The target is a toxin from Azospirillum.

Target sequence: MHCWDDAKNEANRAKHGIDFAAAVLVFEALTVEFEVADSLARYGEVRLNAFGTIADRLFLCVYTPRCGWRHIISLRRASKKEVQLYG

Starting minibinder: NYLLYFNKRKEELLDKMKAKGYTNDELDEADEILVEEADEEEEESEEAYDRIIDRFEKLVLGQ

Every structure and outcome here is computed, so what follows is a model's forecast of binding, with nothing measured.

We begin with D39Q, in the binder's second helix, and the result is a large predicted loss. The aspartate rests against target S79 and K80 and hydrogen-bonds to the backbone of K80 and K81. Glutamine keeps only the contact with S79. A short, negative side chain probably suits those backbone amides better than a longer, neutral one. The starting design remains our template, the best so far and the one we modify.

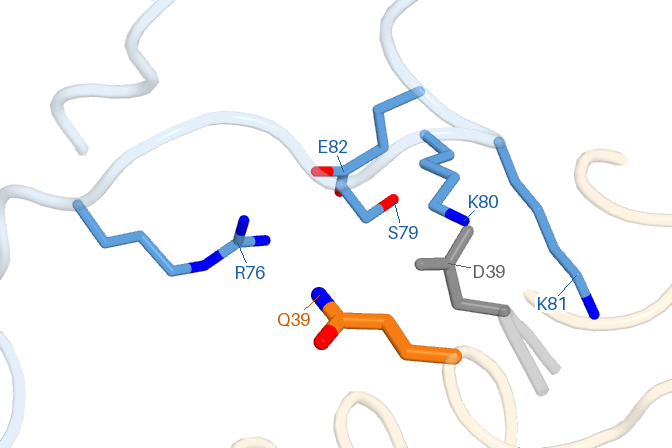
D39Q beside target S79, K80 and K81, with the old side chain in gray, the new one in orange and target residues in blue. Dashes in these pictures mark polar contacts in a single prediction; the text counts only contacts that most of the models share.

The next mutant, L27M/E32W/D39W, is far less likely to bind, by the model. In the template, L27 lies against target R42 and Y43, while E32 pairs with target K15 and hydrogen-bonds to H16. The mutant gives up that acid along with D39, and cannot be placed reliably. Losing D39 may be enough, but we cannot separate the changes.

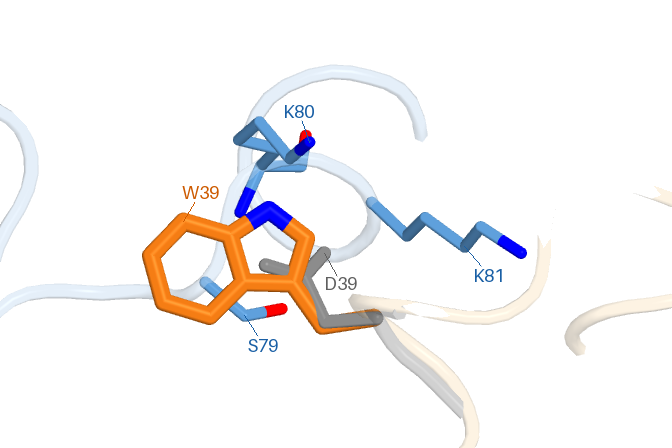
D39W, overlaid on the template's pose, near target S79, K80 and K81.

With D15E/K18E/Y49V, the modelled interface deteriorates sharply. Binder D15 and K18, in the first helix, both engage target R42, and Y49, in the third, hydrogen-bonds to target K81. No dependable pose emerges, though one possibility is that extra negative charge is unwelcome near target D38.

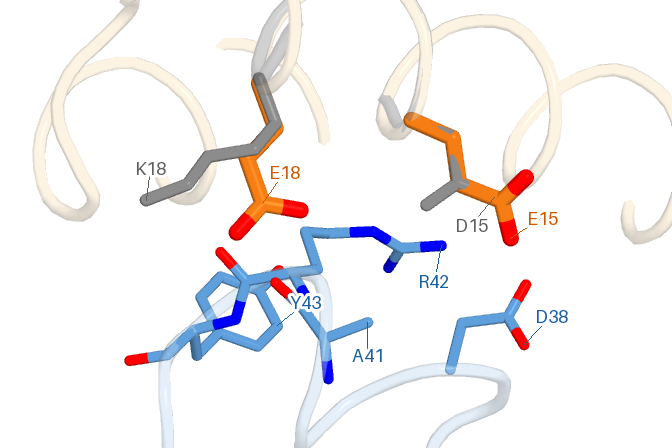
K18E and D15E, overlaid on the template's pose, with target D38, R42 and Y43.

N1Q/D28G is expected to reduce affinity. The binder's first residue only grazes target L85, before and after. D28, however, forms salt bridges with target K8 and R47, and glycine makes no lasting contact. Binder N24 also loses its hydrogen bond to the backbone of target Y43. The missing acid is the likelier cause, and glycine may loosen the second helix too.

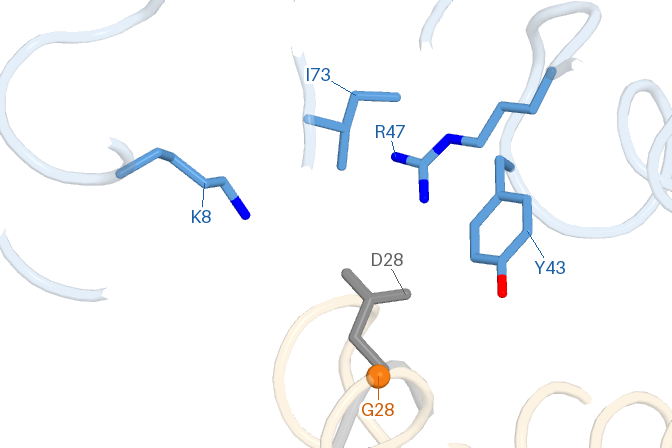
D28G facing target K8 and R47.

Now take D15N, with which the modelled interface improves. The aspartate has a salt bridge to target R42, but also sits close to the like charge of target D38. Asparagine, about the same size and uncharged, hydrogen-bonds to both. Relieving that repulsion seems worth more than the salt bridge, even with N24's bond to the target backbone gone. This mutant becomes the template.

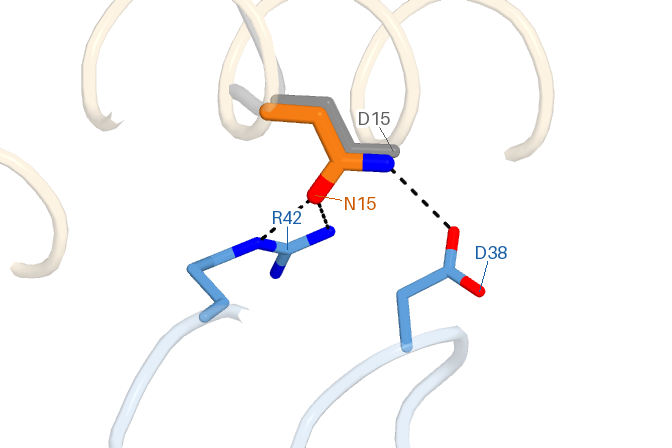
D15N with target D38 and R42.

N15Y/N24K brings a large predicted loss. It replaces the asparagine linking target D38 and R42 with a bulky ring, and puts a lysine where N24 leans on target Y43. The model settles on no trustworthy arrangement, so either change could be responsible.

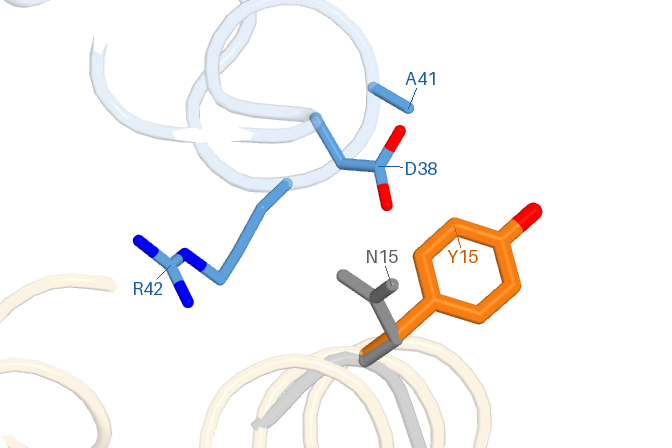
N15Y near target D38, A41 and R42.

E11S/K18A, which shortens two side chains on the first helix, is expected to enhance affinity. Serine trades the glutamate's salt bridge with target R42 for a hydrogen bond and preserves the backbone hydrogen bond. Alanine still touches R42, without the lysine's bond to its backbone, and binder N24 regains its bond to target Y43. Perhaps small, neutral neighbours accommodate the arginine more easily. We carry both changes forward, without knowing which helps.

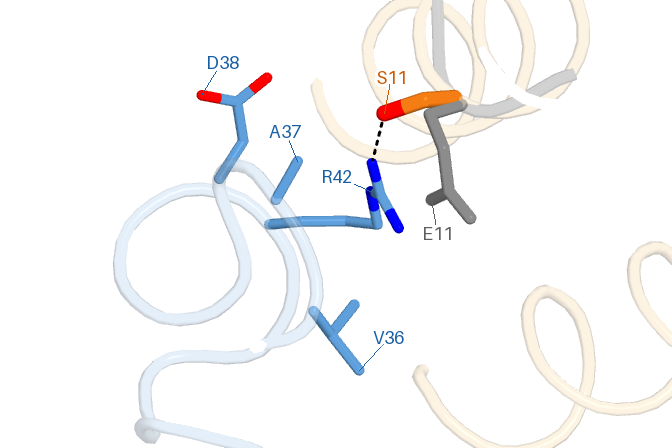
E11S alongside target A37, D38 and R42.

A18V/E29Q/E44T is much less likely to bind, by the model. Valine touches target R42 as alanine does, position 29 loses a faint contact with target K15, and threonine gives up the salt bridge from binder loop residue E44 to target K81. Removing two acids opposite lysines may hurt, as may a branched valine within a helix, but the contacts do not settle it.

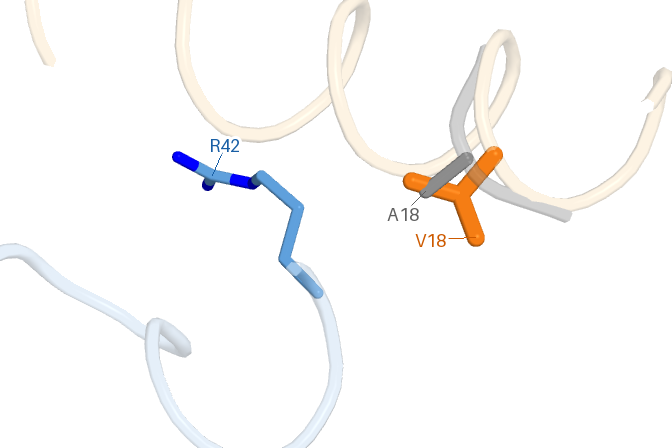
A18V next to target R42.

For N7L/V35I, predicted binding is essentially unchanged. Leucine at binder position 7 only brushes target L85 and Y86, much as asparagine brushed Y86. Isoleucine at 35 sits more firmly against target E82 than valine does. That extra contact brings no clear benefit, and we keep the template.

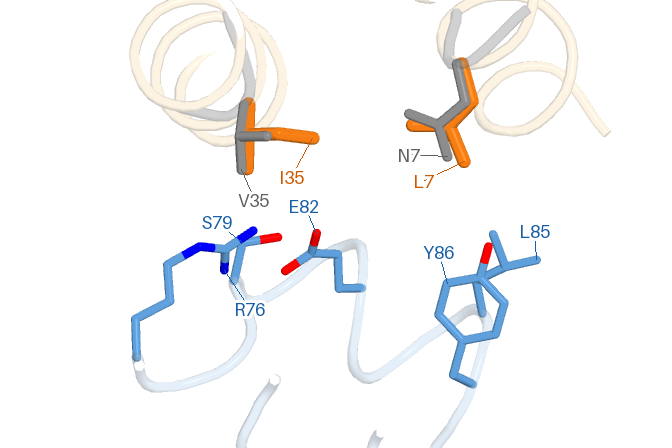
V35I and N7L with target E82, L85 and Y86.

D25E/Y49L also leaves the modelled interface about level. Binder D25 and D28 lose their salt bridges to target K8, and positions 44 and 49 lose their polar links to target K81. Meanwhile, binder Y2, L3 and N7 pick up contacts with target K81, Q84 and Y86, respectively. These may compensate, or the lost links may matter little. Neither change is kept.

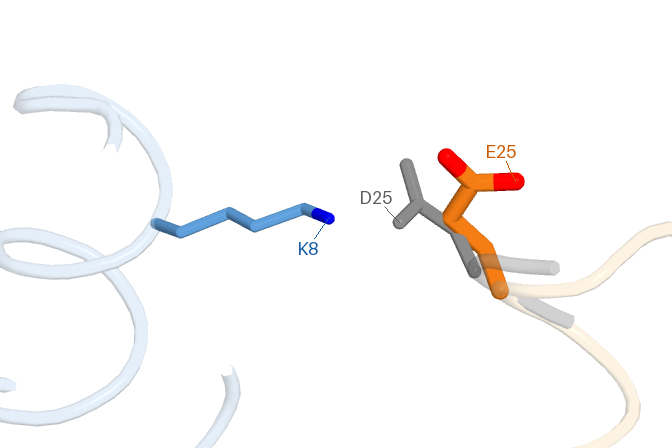
D25E opposite target K8.

N1K/L4I gives a predicted loss. Lysine drops the first residue's glancing contact with target L85, while isoleucine lies against L85 just as L4 does. The contacts explain little here, though isoleucine's branching may fit the helix less well.

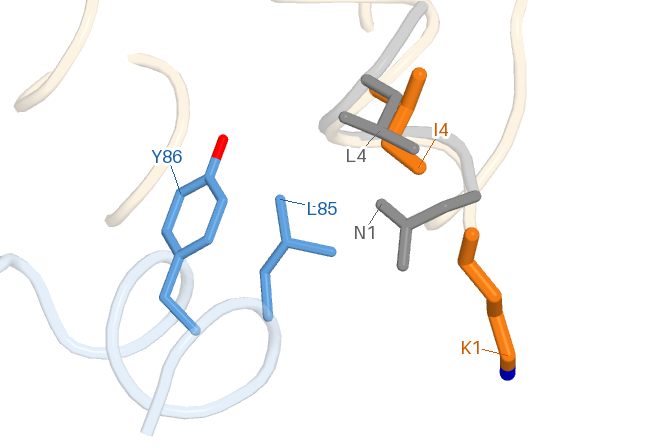
L4I and N1K by target L85 and Y86.

L3F/D28W/E32T is expected to reduce affinity substantially. Phenylalanine retains the leucine's contacts with target K81 and E82, but not L85. Tryptophan rests on target Y43, V62 and S74 instead of pairing with K8 and R47, and threonine hardly reaches target K15 and H16. My inference is that added bulk cannot stand in for the acids facing this basic patch.

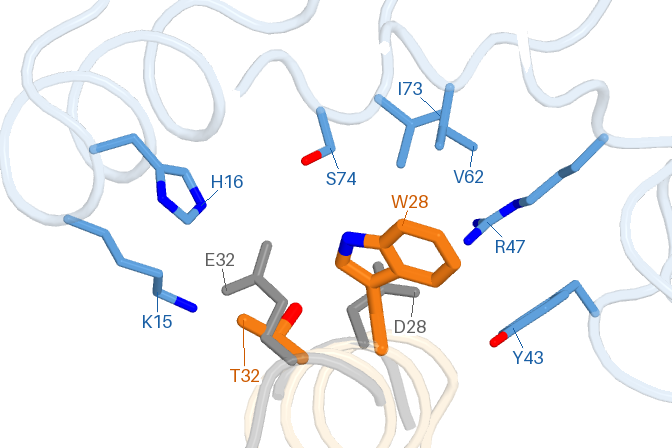
D28W and E32T among target K15, H16, Y43, R47, V62 and S74.

Under L3A/E29N/D39R, the modelled interface deteriorates severely. The mutant trims the leucine that covers target K81, E82 and L85, neutralizes binder position 29, and reverses the charge at 39. There is no reliable pose to inspect, but arginine is plausibly a poor partner for the backbone amides of target K80 and K81.

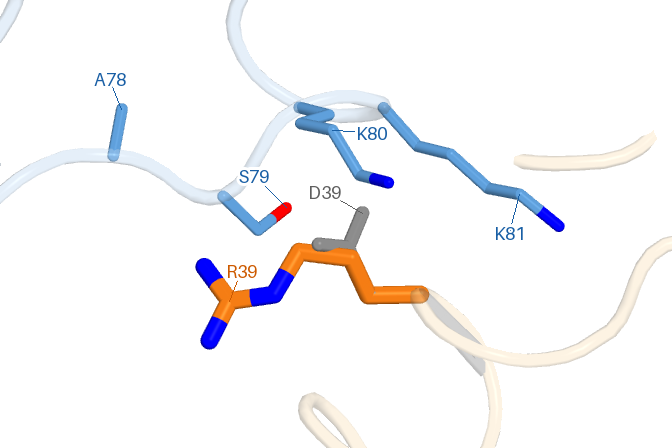
D39R, overlaid on the template's pose, near target S79, K80 and K81.

S11E/E29K/Y49F is less likely to bind, by the model. Glutamate restores the salt bridge to target R42, lysine at 29 loses the light touch on target K15, and phenylalanine meets target K81 without tyrosine's hydrogen bond. Binder D28 also lets go of target K8. We cannot assign blame, but regaining a salt bridge does not guarantee a better design.

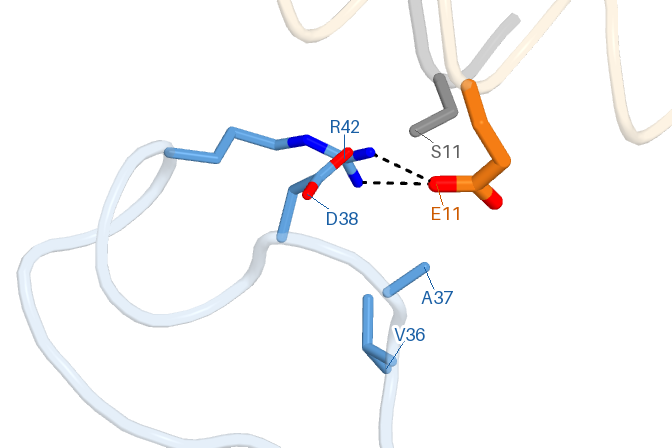
S11E beside target A37, D38 and R42.

L3F/N7L/V35I yields a predicted gain. As before, L7 skims target L85 and Y86, and I35 meets target E82. Because that pair alone made no difference, the comparison points to L3F, at least in their company. Phenylalanine touches target K81, E82 and L85, just as leucine does, so its broader ring may simply cover them better. All three changes enter the template.

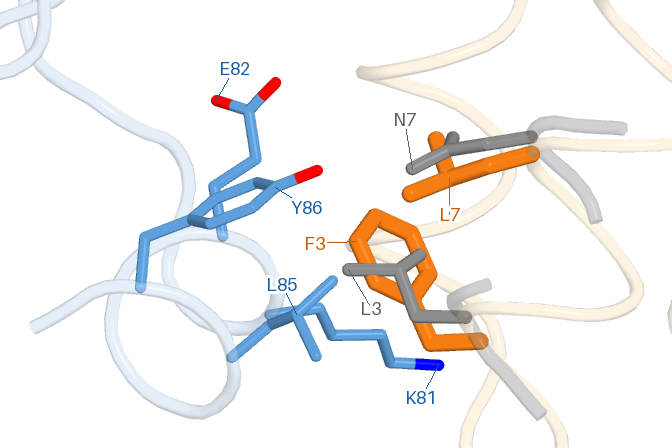
L3F and N7L with target K81, E82, L85 and Y86.

N15I/E32K is expected to reduce affinity greatly. Isoleucine touches target D38 and R42 but cannot hydrogen-bond to them, and binder S11 switches from R42 to D38. Lysine at 32 loses the salt bridge to target K15 and merely rests on H16. New bonds from binder D28 to target Y43, and from binder D31 to R42, apparently fail to make up for this.

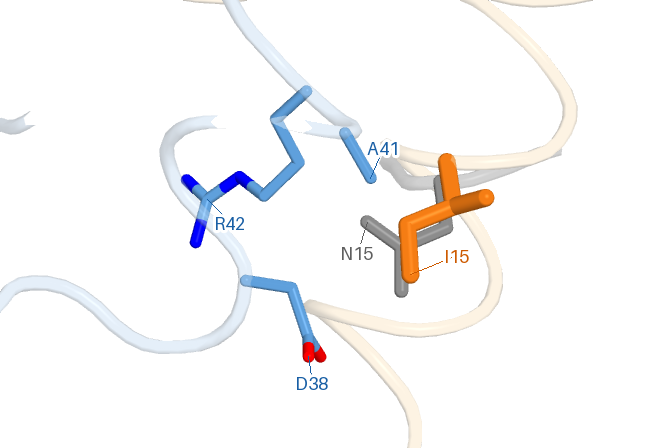
N15I with target D38, A41 and R42.

With F3L/L14K/N15Y, we see a large predicted loss. Leucine at 3 reaches target K81 and L85 but misses E82. Position 14 leaves target R42 to hydrogen-bond with Y43, and tyrosine at 15 lies on R42 without the asparagine's hydrogen bonds. Disturbing the arginine's surroundings is a likely cost, though reverting F3 may contribute.

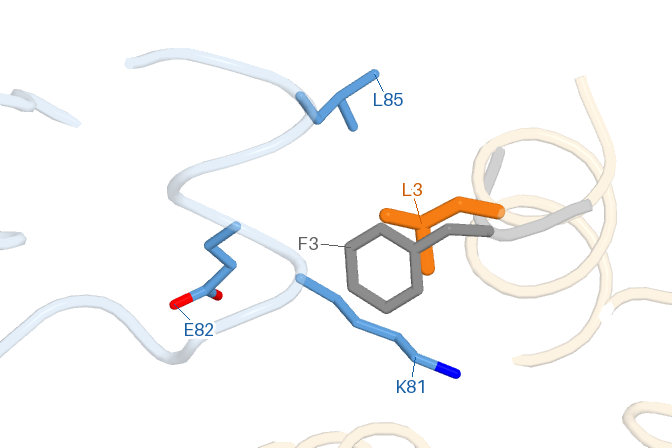
F3L near target K81, E82 and L85.

F3E/L27W/Y49Q is far less likely to bind, by the model. It puts an acid where the ring meets target E82 and L85, enlarges the leucine against target Y43, and replaces the tyrosine bonded to target K81. Charge repulsion and crowding are reasonable guesses, but the pose is too uncertain to tell.

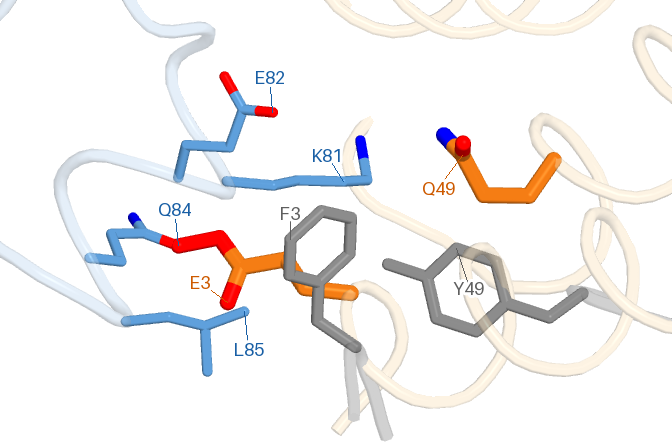
F3E and Y49Q with target K81, E82, Q84 and L85.

The best design overall is therefore the starting binder with L3F/N7L/E11S/D15N/K18A/V35I. It has a confidently modelled interface and is predicted to be much more likely to bind than the start.

Final sequence: NYFLYFLKRKSELLNKMAAKGYTNDELDEADEILIEEADEEEEESEEAYDRIIDRFEKLVLGQ

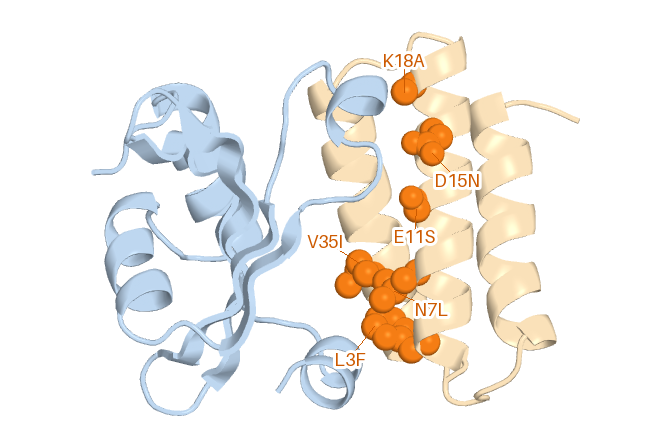
The final complex, with the target in pale blue, the binder in pale orange and side chains that differ from the start as orange spheres.

So what does this target want? Around its D38 and R42, the predictions favor compact, uncharged binder residues. The clearest is N15, which hydrogen-bonds to both, with S11 and A18 supported as a pair. Leucines at binder positions 14 and 27 supply nonpolar contact with target R42 and Y43.

Along the target's last helix, they favor an aromatic ring at binder position 3, with L4 beside it on target L85, and a short acid at 39 to meet the backbone of target K80 and K81. They also favor keeping binder D28 opposite target R47 and K8, and E32 opposite target K15 and H16, although those acids were only changed alongside other residues. Binder positions 7, 25, 35 and 49 appear more tolerant.

The predictions argue against replacing D39, even with glutamine, against an acid or a large nonpolar group at binder position 15, and against trading the second helix's key acids for bulk or positive charge.